The target was a Rieske 2Fe-2S domain-containing protein from Thiospirillum jenense, or possibly a single domain of it, with this sequence: MVAVAWVNELAEGQFKQVEVNGQAFIIAEAHGLIYALADQCGHEDYPLSYGCIHGDTIKCSLHGSRFDLLTGFPLDEPAELPVPVYRVVVGFDRVWIDPREPVDPEEYYHEVKGY

The starting design was a minibinder of 94 residues: RTKRTLFVFNKAKEREKIMELAKGLEPSKPLTEEDLEKIRDILRVIFGEDNEDIVDESMAEIEKDIDDGNTVSAYIEYDEEKNLLTLIIDVEEN

A model of the two together, with the target as the first chain:
């Protein structure tokens, strides 16, 4: 686990791009919870950080597709593949992620959505 | 005055293990040495392998609050809608 942000650097409905060993991530706050996603939009190596947060989603500025912040799962066409998400631990005023261990989006989706 | 430290995590597959480890942890119940070992084991599950440094640092902060004469308690909350767990550490400063 690596500390990537201080909690006070975040605010509701906002996100920050962070780098760990040259790899970019989005750290987002929505509805009092903190999320971590890879900074990429689907098939193309386009930064998702150029988009915007809307509710529990982040919208890619390139395609307009929305992704669920919790699971990375695409909600709109044209996106068909989930964005990699990372388990977040918030402790001692810091946000921690493991950049080596993205969750399996399909398995994680069923795990958190209760299908 | 109360200070809260929150460990918010999604370990849904580990939920039963974490809840079993957390038996005996209750709000406003001062931590015992057995409870500290439970919290250490929970933090190992939360942070995963190869993170003993972080676990040790986390436990040292808790133990320091106790050594300072504060009342420290801990418990687990489960958010059913988001399927998320939170380990809460409450420090009551007197």
């Amino acid at each position: 686990m690596v500390a990537v942000a201080w909690v006070n650097e975040l605010a509701e409905g906002q996100f920050k791009q962070v780098e760990v060993n040259g790899q970019a991530f989005i750290i987002a706050e929505a509805h009092g919870l903190i999320y971590a996603l890879a900074d990429q939009c689907g098939h193309e190596d386009y930064p998702l950080s150029y988009g915007c947060i809307h509710g529990d989603t982040i919208k890619c500025s390139l395609h307009g597709s929305r992704f669920d912040l919790l699971t990375g799962f695409p909600l709109d066409e044209p996106a068909e593949l989930p964005v990699p998400v990372y388990r977040v631990v918030v402790g001692f005023d810091r946000v921690w992620i493991d950049p080596r261990e993205p969750v399996d989006p399909e398995e994680y989706y069923h795990e958190v959505k209760g299908y | 005055r109360t200070k809260r430290t929150l460990f918010v995590f999604n370990k849904a597959k580990e939920r039963e293990k974490i809840m079993e480890l957390a038996k005996g942890l209750e709000p406003s119940k001062p931590l015992t040495e057995e409870d500290l070992e439970k919290i250490r084991d929970i933090l190992r599950v939360i942070f995963g392998e190869d993170n003993e440094d972080i676990v040790d640092e986390s436990m040292a902060e808790i133990e320091k609050d106790i050594d300072d004469g504060n009342t420290v308690s801990a418990y687990i909350e489960y958010d059913e809608e988001k399927n998320l767990l939170t380990l809460i550490i409450d420090v009551e400063e007197n």

The site lay along the target strand carrying V88, V89, V90 and G91, with R87 and F92 in the loops at either end. Nearby were M1, the strand residues L33 and W96, and a helix bearing Y108 and E111. The starting binder met this surface with its first and third strands, its second and third helices, and adjoining loops. None of the binders was made or assayed, so all structures and effects on binding are computed predictions.

Each mutant was compared with the parent sequence, meaning the best design up to that point. Swaps always refer to binder residues.

## Mutant 1: V8A/I46S/S58D

The first mutant, V8A/I46S/S58D, ranked worse than the starting design. In the binder's first strand, V8 had only grazed target V88, V89 and V90. In the helices, I46 had rested against target V89 and S58 against target F92.

The mutant could not be placed reliably on the target, so its contacts were unknown. Removing hydrophobic bulk and putting a charge beside an aromatic ring may both have been unfavorable, but the three swaps could not be judged separately. None was kept.

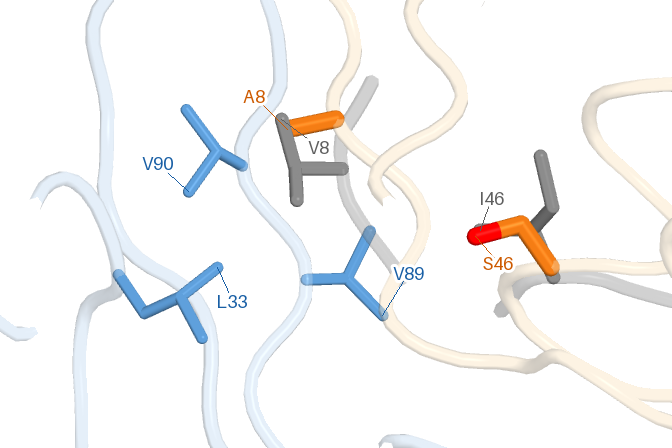
V8A and I46S near target L33, V89 and V90, with old side chains in gray, new ones in orange and target residues in blue. Here and below, any dashes link polar atoms that lie close in one sampled model; a bond that most other predictions lack is treated as absent in the text.

## Mutant 2: F7M/V8A/F47L

F7M/V8A/F47L was expected to hurt binding. Binder F7, in the first strand, had lain against target G91 and F92, while F47, in the second helix, had covered target M1, V89 and W96. V8 had made only marginal contact.

Again, no trustworthy arrangement of the complex emerged. The mutant gave up two aromatic rings and shared V8A with the previous one, so either the lost rings or the trimmed strand residue could have been responsible. The starting design remained the parent sequence.

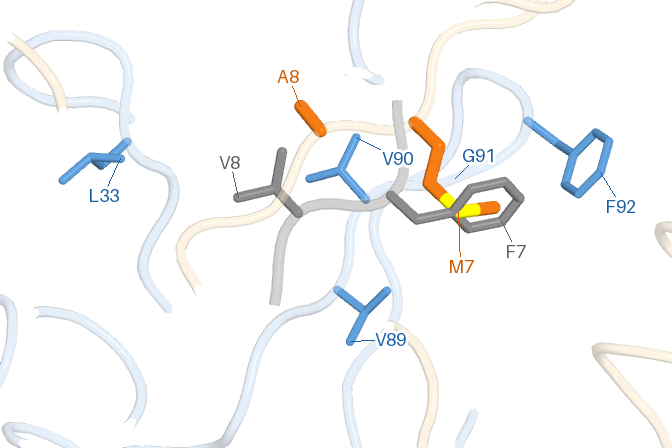
F7M and V8A beside target L33, V89, V90, G91 and F92.

## Mutant 3: A12G

A12G was predicted to be tolerated, with no clear gain. Binder A12, in the loop after the first strand, had touched target E111, and glycine made a backbone hydrogen bond to that residue instead.

The binder also moved, losing the backbone hydrogen bonds from its N10 to target R87 and from its K13 to target E111. Its K11, however, was no longer close to the positive charge of R87. These gains and losses may have cancelled, and the swap was not retained.

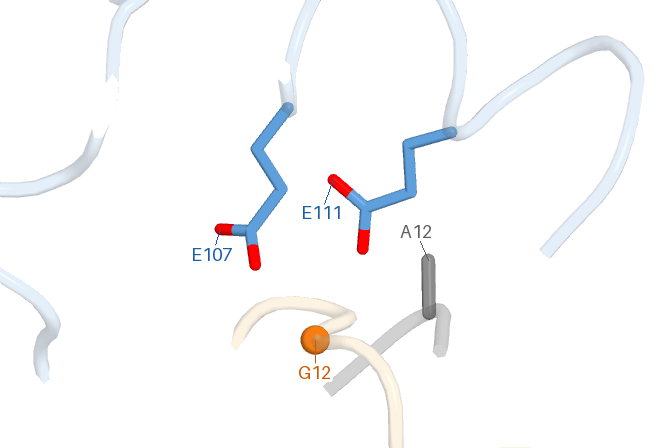
A12G with target E107 and E111.

## Mutant 4: N10L

N10L was predicted to boost binding. The binder's N10, in the first strand, had hydrogen-bonded to target Y108 and, through backbone, to target R87. Leucine only brushed these residues, so its own contacts did not explain the improvement.

The binder settled into a different position, however. Its L6 met target F92, F7 met V90 while leaving G91, and V8 met V89. Its K11 moved away from the like charge of target R87 and formed a salt bridge with target E107. The benefit probably came from this reseating of the strand along a hydrophobic surface. The mutant became the parent sequence.

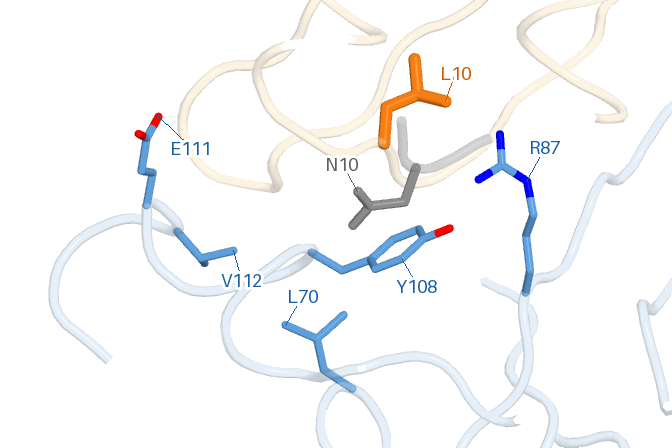
N10L among target L70, R87, Y108, E111 and V112.

## Mutant 5: K11H/E61R

For K11H/E61R, the predicted effect was strongly positive. Binder K11, in the loop, had lain against target E107 and Y108. Histidine gave up the salt bridge to E107 and nestled among target L70, R87, V103 and Y108. It hydrogen-bonded to the backbone of L70 and to Y108, and made a backbone hydrogen bond with R87. In the third helix, R61 leaned on target F92, which E61 had scarcely reached.

The binder shifted again, and V8 replaced F7 as the backbone partner of target V90. A compact ring that can both donate and accept hydrogen bonds plausibly suited the partly polar pocket better than a flexible lysine, although this mutant did not separate the two swaps. Both passed into the new parent sequence.

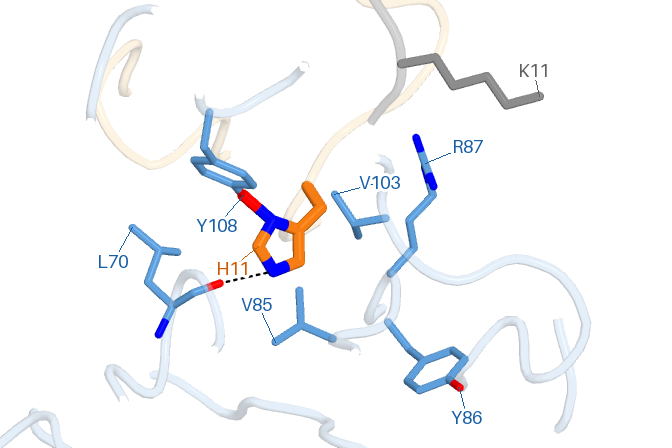
K11H with target L70, V85, Y86, R87, V103 and Y108, the old binder being superimposed on the new pose.

## Mutant 6: F47R

F47R was predicted to be damaging. The phenylalanine in the binder's second helix had contacted target V89 and W96, whereas arginine reached only W96. One likely cost was placing a charged group on a hydrophobic patch with no evident acidic partner. The parent sequence kept F47.

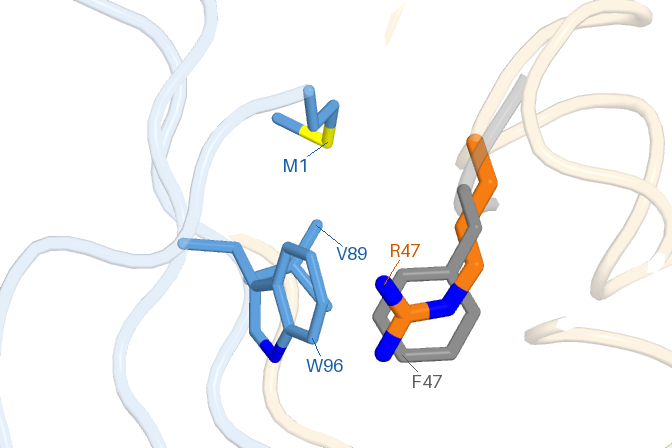
F47R facing target M1, V89 and W96.

## Mutant 7: I54Y

I54Y ranked level with the parent sequence. Like the isoleucine in the binder's third helix, tyrosine rested on target W96, and it added a hydrogen bond to the backbone of target G91. Elsewhere, binder K82 lost its backbone hydrogen bond to target Y108. The position evidently had room for a larger side chain, but the new bond brought no net predicted benefit, and I54 stayed.

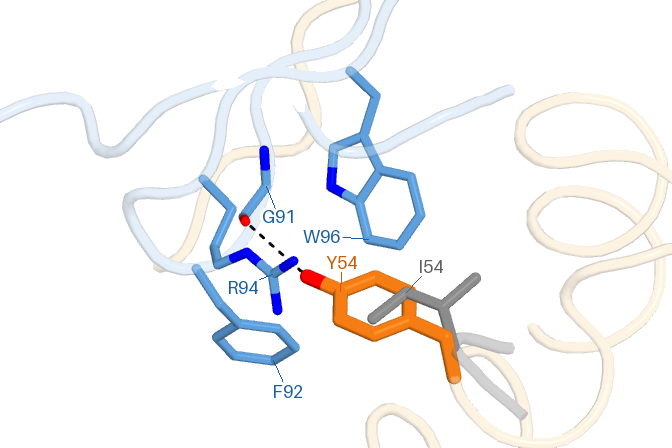
I54Y next to target G91, F92, R94 and W96.

## Mutant 8: F47M

The predicted effect of F47M was neutral. Methionine preserved the contacts that binder F47 had made with target V89 and W96. A flexible hydrophobic chain could apparently cover this patch about as well as an aromatic ring. The parent sequence was unchanged.

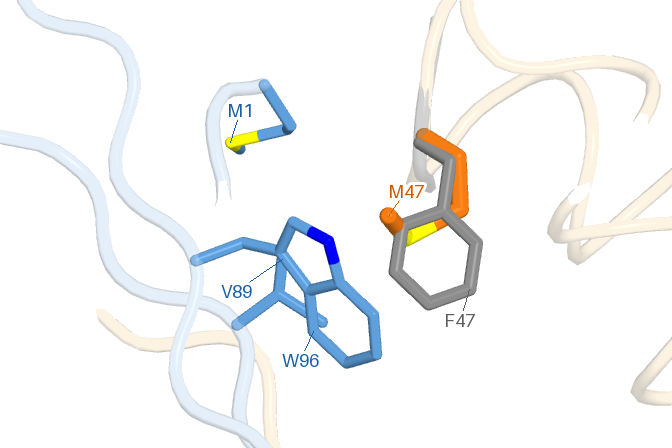
F47M against target M1, V89 and W96.

## Mutant 9: T5S/H11S/E81K

T5S/H11S/E81K was predicted to diminish binding sharply. Binder T5, in the first strand, had contacted target F92, which serine barely reached. S11 lay against target E107 and Y108, without the histidine's hydrogen bonds or its contacts with L70, R87 and V103. Binder loop position 81 hardly touched the target as either glutamate or lysine.

The binder was displaced, and the backbone hydrogen bond between its V8 and target V90 was lost. Emptying the histidine pocket was the likeliest cause of the decline, though H11S was never examined alone. All three swaps were discarded.

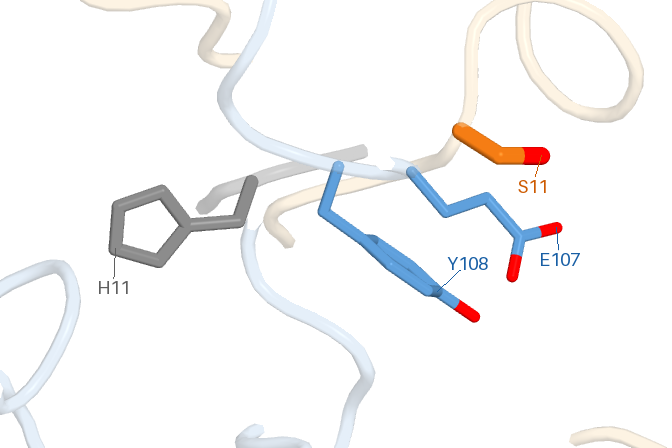
H11S with target E107 and Y108, the old binder being overlaid on the new pose.

## Mutant 10: F7Y/E81D

F7Y/E81D was expected neither to help nor to hurt. Binder F7 had contacted target G91 and F92, and tyrosine kept only G91. Position 81 remained at the fringe of the interface.

Target F92 also lost its contact with binder T5 but gained one with I54, which may have compensated. Binder K82 lost its backbone hydrogen bond to target Y108, again with no apparent net cost. Neither swap was carried forward.

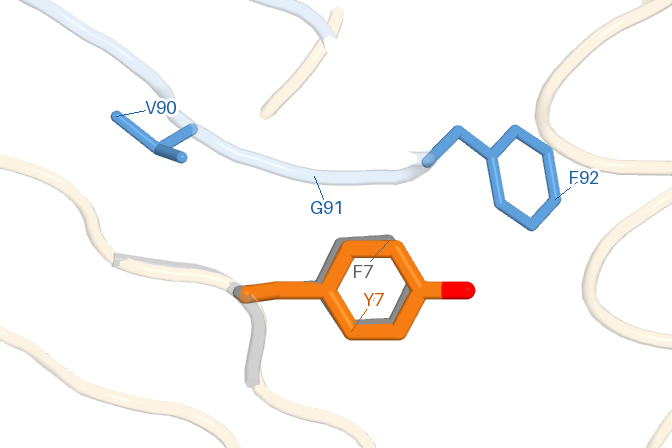
F7Y alongside target V90, G91 and F92.

## Mutant 11: F47Q

F47Q ranked about the same as the parent sequence. Glutamine retained the phenylalanine's contact with target W96 and lost the one with V89. Arginine had shown the same pattern yet ranked worse, so the missing V89 contact could not by itself account for that result. The comparison suggested that position 47 accepted a neutral polar group more readily than a positive charge. F47 was retained.

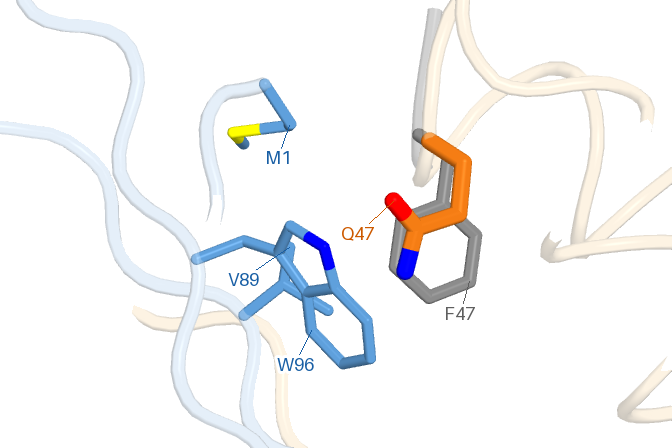
F47Q near target M1, V89 and W96.

## Mutant 12: F47Q/I54S/E57R

F47Q/I54S/E57R ranked far worse than the parent sequence. Here binder Q47 no longer rested on target W96 and only skimmed M1 and V89. S54 still touched W96, but with a much smaller side chain than isoleucine. In the third helix, E57 had formed a salt bridge with target R94, whereas R57 found no stable partner.

Since F47Q alone had been tolerated, the decline pointed to the other swaps or to the combination. Thinner coverage of W96 and a charge reversal near R94 were both plausible causes. The mutant was set aside.

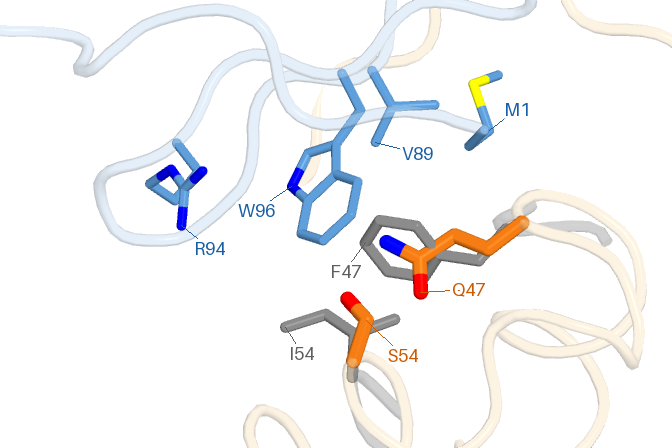
F47Q and I54S with target M1, V89, R94 and W96.

## Mutant 13: R61Y

R61Y was predicted to leave binding essentially unchanged. Tyrosine lay against target F92, as the binder's arginine had, and pairing the two aromatic rings offered no evident advantage. A positive charge therefore seemed unnecessary at position 61, which indirectly supported histidine as the main contributor in K11H/E61R. The parent sequence stayed as it was.

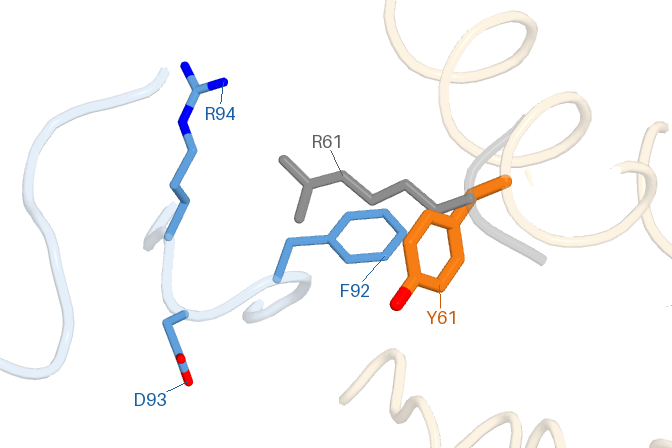
R61Y beside target F92, D93 and R94.

## Mutant 14: F7W/F9I/R61N

F7W/F9I/R61N was predicted to be advantageous. Where binder F7 had touched target G91 and F92, the larger tryptophan also reached V89, V90 and W96. Further along the first strand, F9 had contacted target M1, R87 and V89, while isoleucine touched only V89. N61 largely withdrew from target F92.

Binder L10 gained contact with target V88. H11 and K82 lost their hydrogen bonds to target Y108, and K82 left target L70. The broad indole ring and the strand-favoring isoleucine may each have improved the fit along the target strand, but this mutant could not apportion the credit. It became the parent sequence with all three swaps.

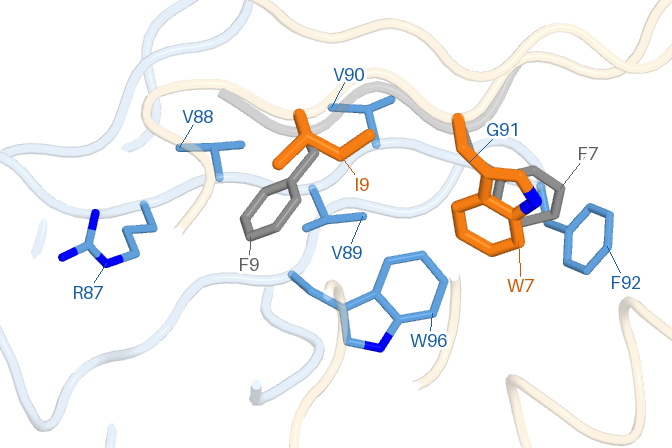
F7W and F9I along target R87, V88, V89, V90, G91, F92 and W96.

## Mutant 15: F47M/L84A

F47M/L84A produced no appreciable change in rank. In this parent sequence, binder F47 had touched target M1, V89 and W96, and methionine kept the latter two. Shortening L84, in the third strand, removed most of its contact with target L33.

Binder W7 lost contact with target V90 and W96, while L10 gained target L70, K13 gained target E101, and K82 formed a salt bridge with target D56. These changes may have offset one another. Neither swap was adopted.

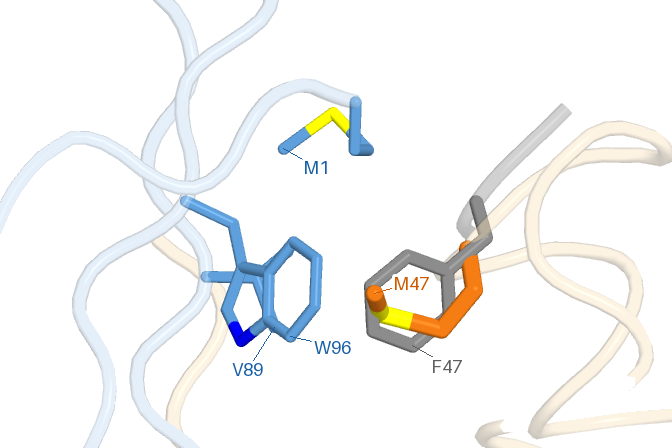
F47M with target M1, V89 and W96.

## Mutant 16: I9F

Restoring phenylalanine with I9F was expected to hurt binding. The ring regained target M1 and R87 in addition to V89, and binder K82 returned to target L70, but binder L10 lost its contact with target V88.

This single swap showed that isoleucine was preferred at position 9 in the presence of W7 and N61, even though it touched less of the target. The bulkier ring may have kept the neighboring L10 from seating against V88. I9 was kept.

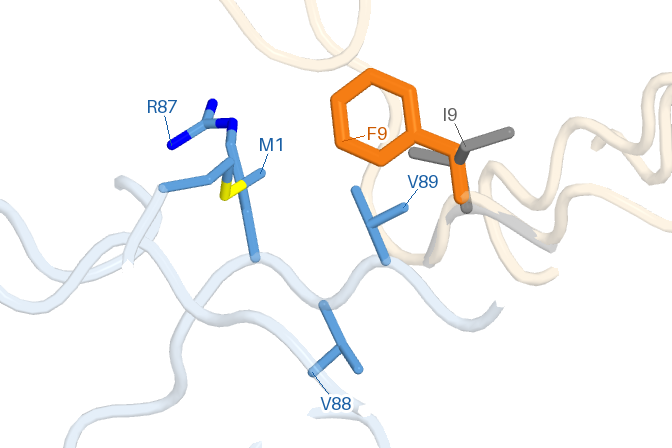
I9F near target M1, R87, V88 and V89.

## The final design and the preferences of the site

The best design overall was mutant 14, which differed from the start by F7W/F9I/N10L/K11H/E61N. It ranked far better than the starting design, and its interface was predicted with confidence.

Its sequence was: RTKRTLWVILHAKEREKIMELAKGLEPSKPLTEEDLEKIRDILRVIFGEDNEDIVDESMANIEKDIDDGNTVSAYIEYDEEKNLLTLIIDVEEN

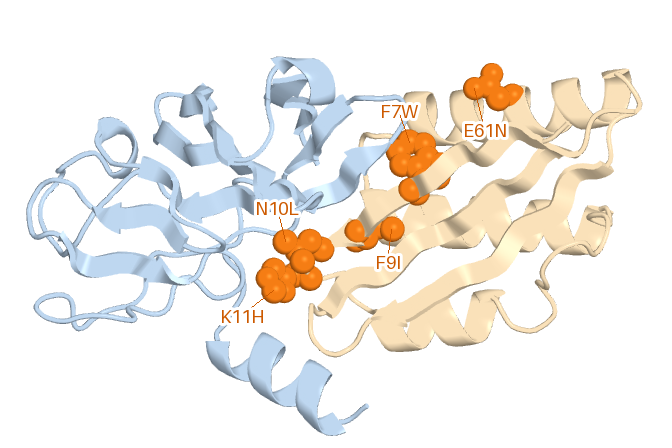
The whole final complex, with the target in pale blue, the binder in pale orange and side chains that differ from the start as orange spheres.

The predictions favored a binder strand running along target V88 to F92, with backbone hydrogen bonds from binder V8 to V90 and from binder L10 to V88. The preferred design had a large aromatic at position 7 reaching target F92 and W96, a branched aliphatic residue at 9 over V89, and leucine at 10 against Y35 and V88. Histidine at 11 filled the pocket formed by target L70, R87, V103 and Y108. The individual benefit was established for I9 and L10, and only inferred for W7 and H11.

Around this strand, binder I46, F47 and I54 covered the hydrophobic patch of target M1, V89 and W96. Position 47 accepted phenylalanine, methionine or glutamine, and position 54 accepted isoleucine or tyrosine. Positions 61 and 84 appeared more forgiving.

The predictions disfavored arginine at 47 and, in the final background, phenylalanine at 9. Alanine at 8, serine at 11, 46 or 54, and arginine at 57 occurred only in combinations that ranked worse, so they warranted caution without being individually implicated. Overall, the modelled site favored a well-seated hydrophobic strand, a filled pocket at its end and uncharged coverage of W96.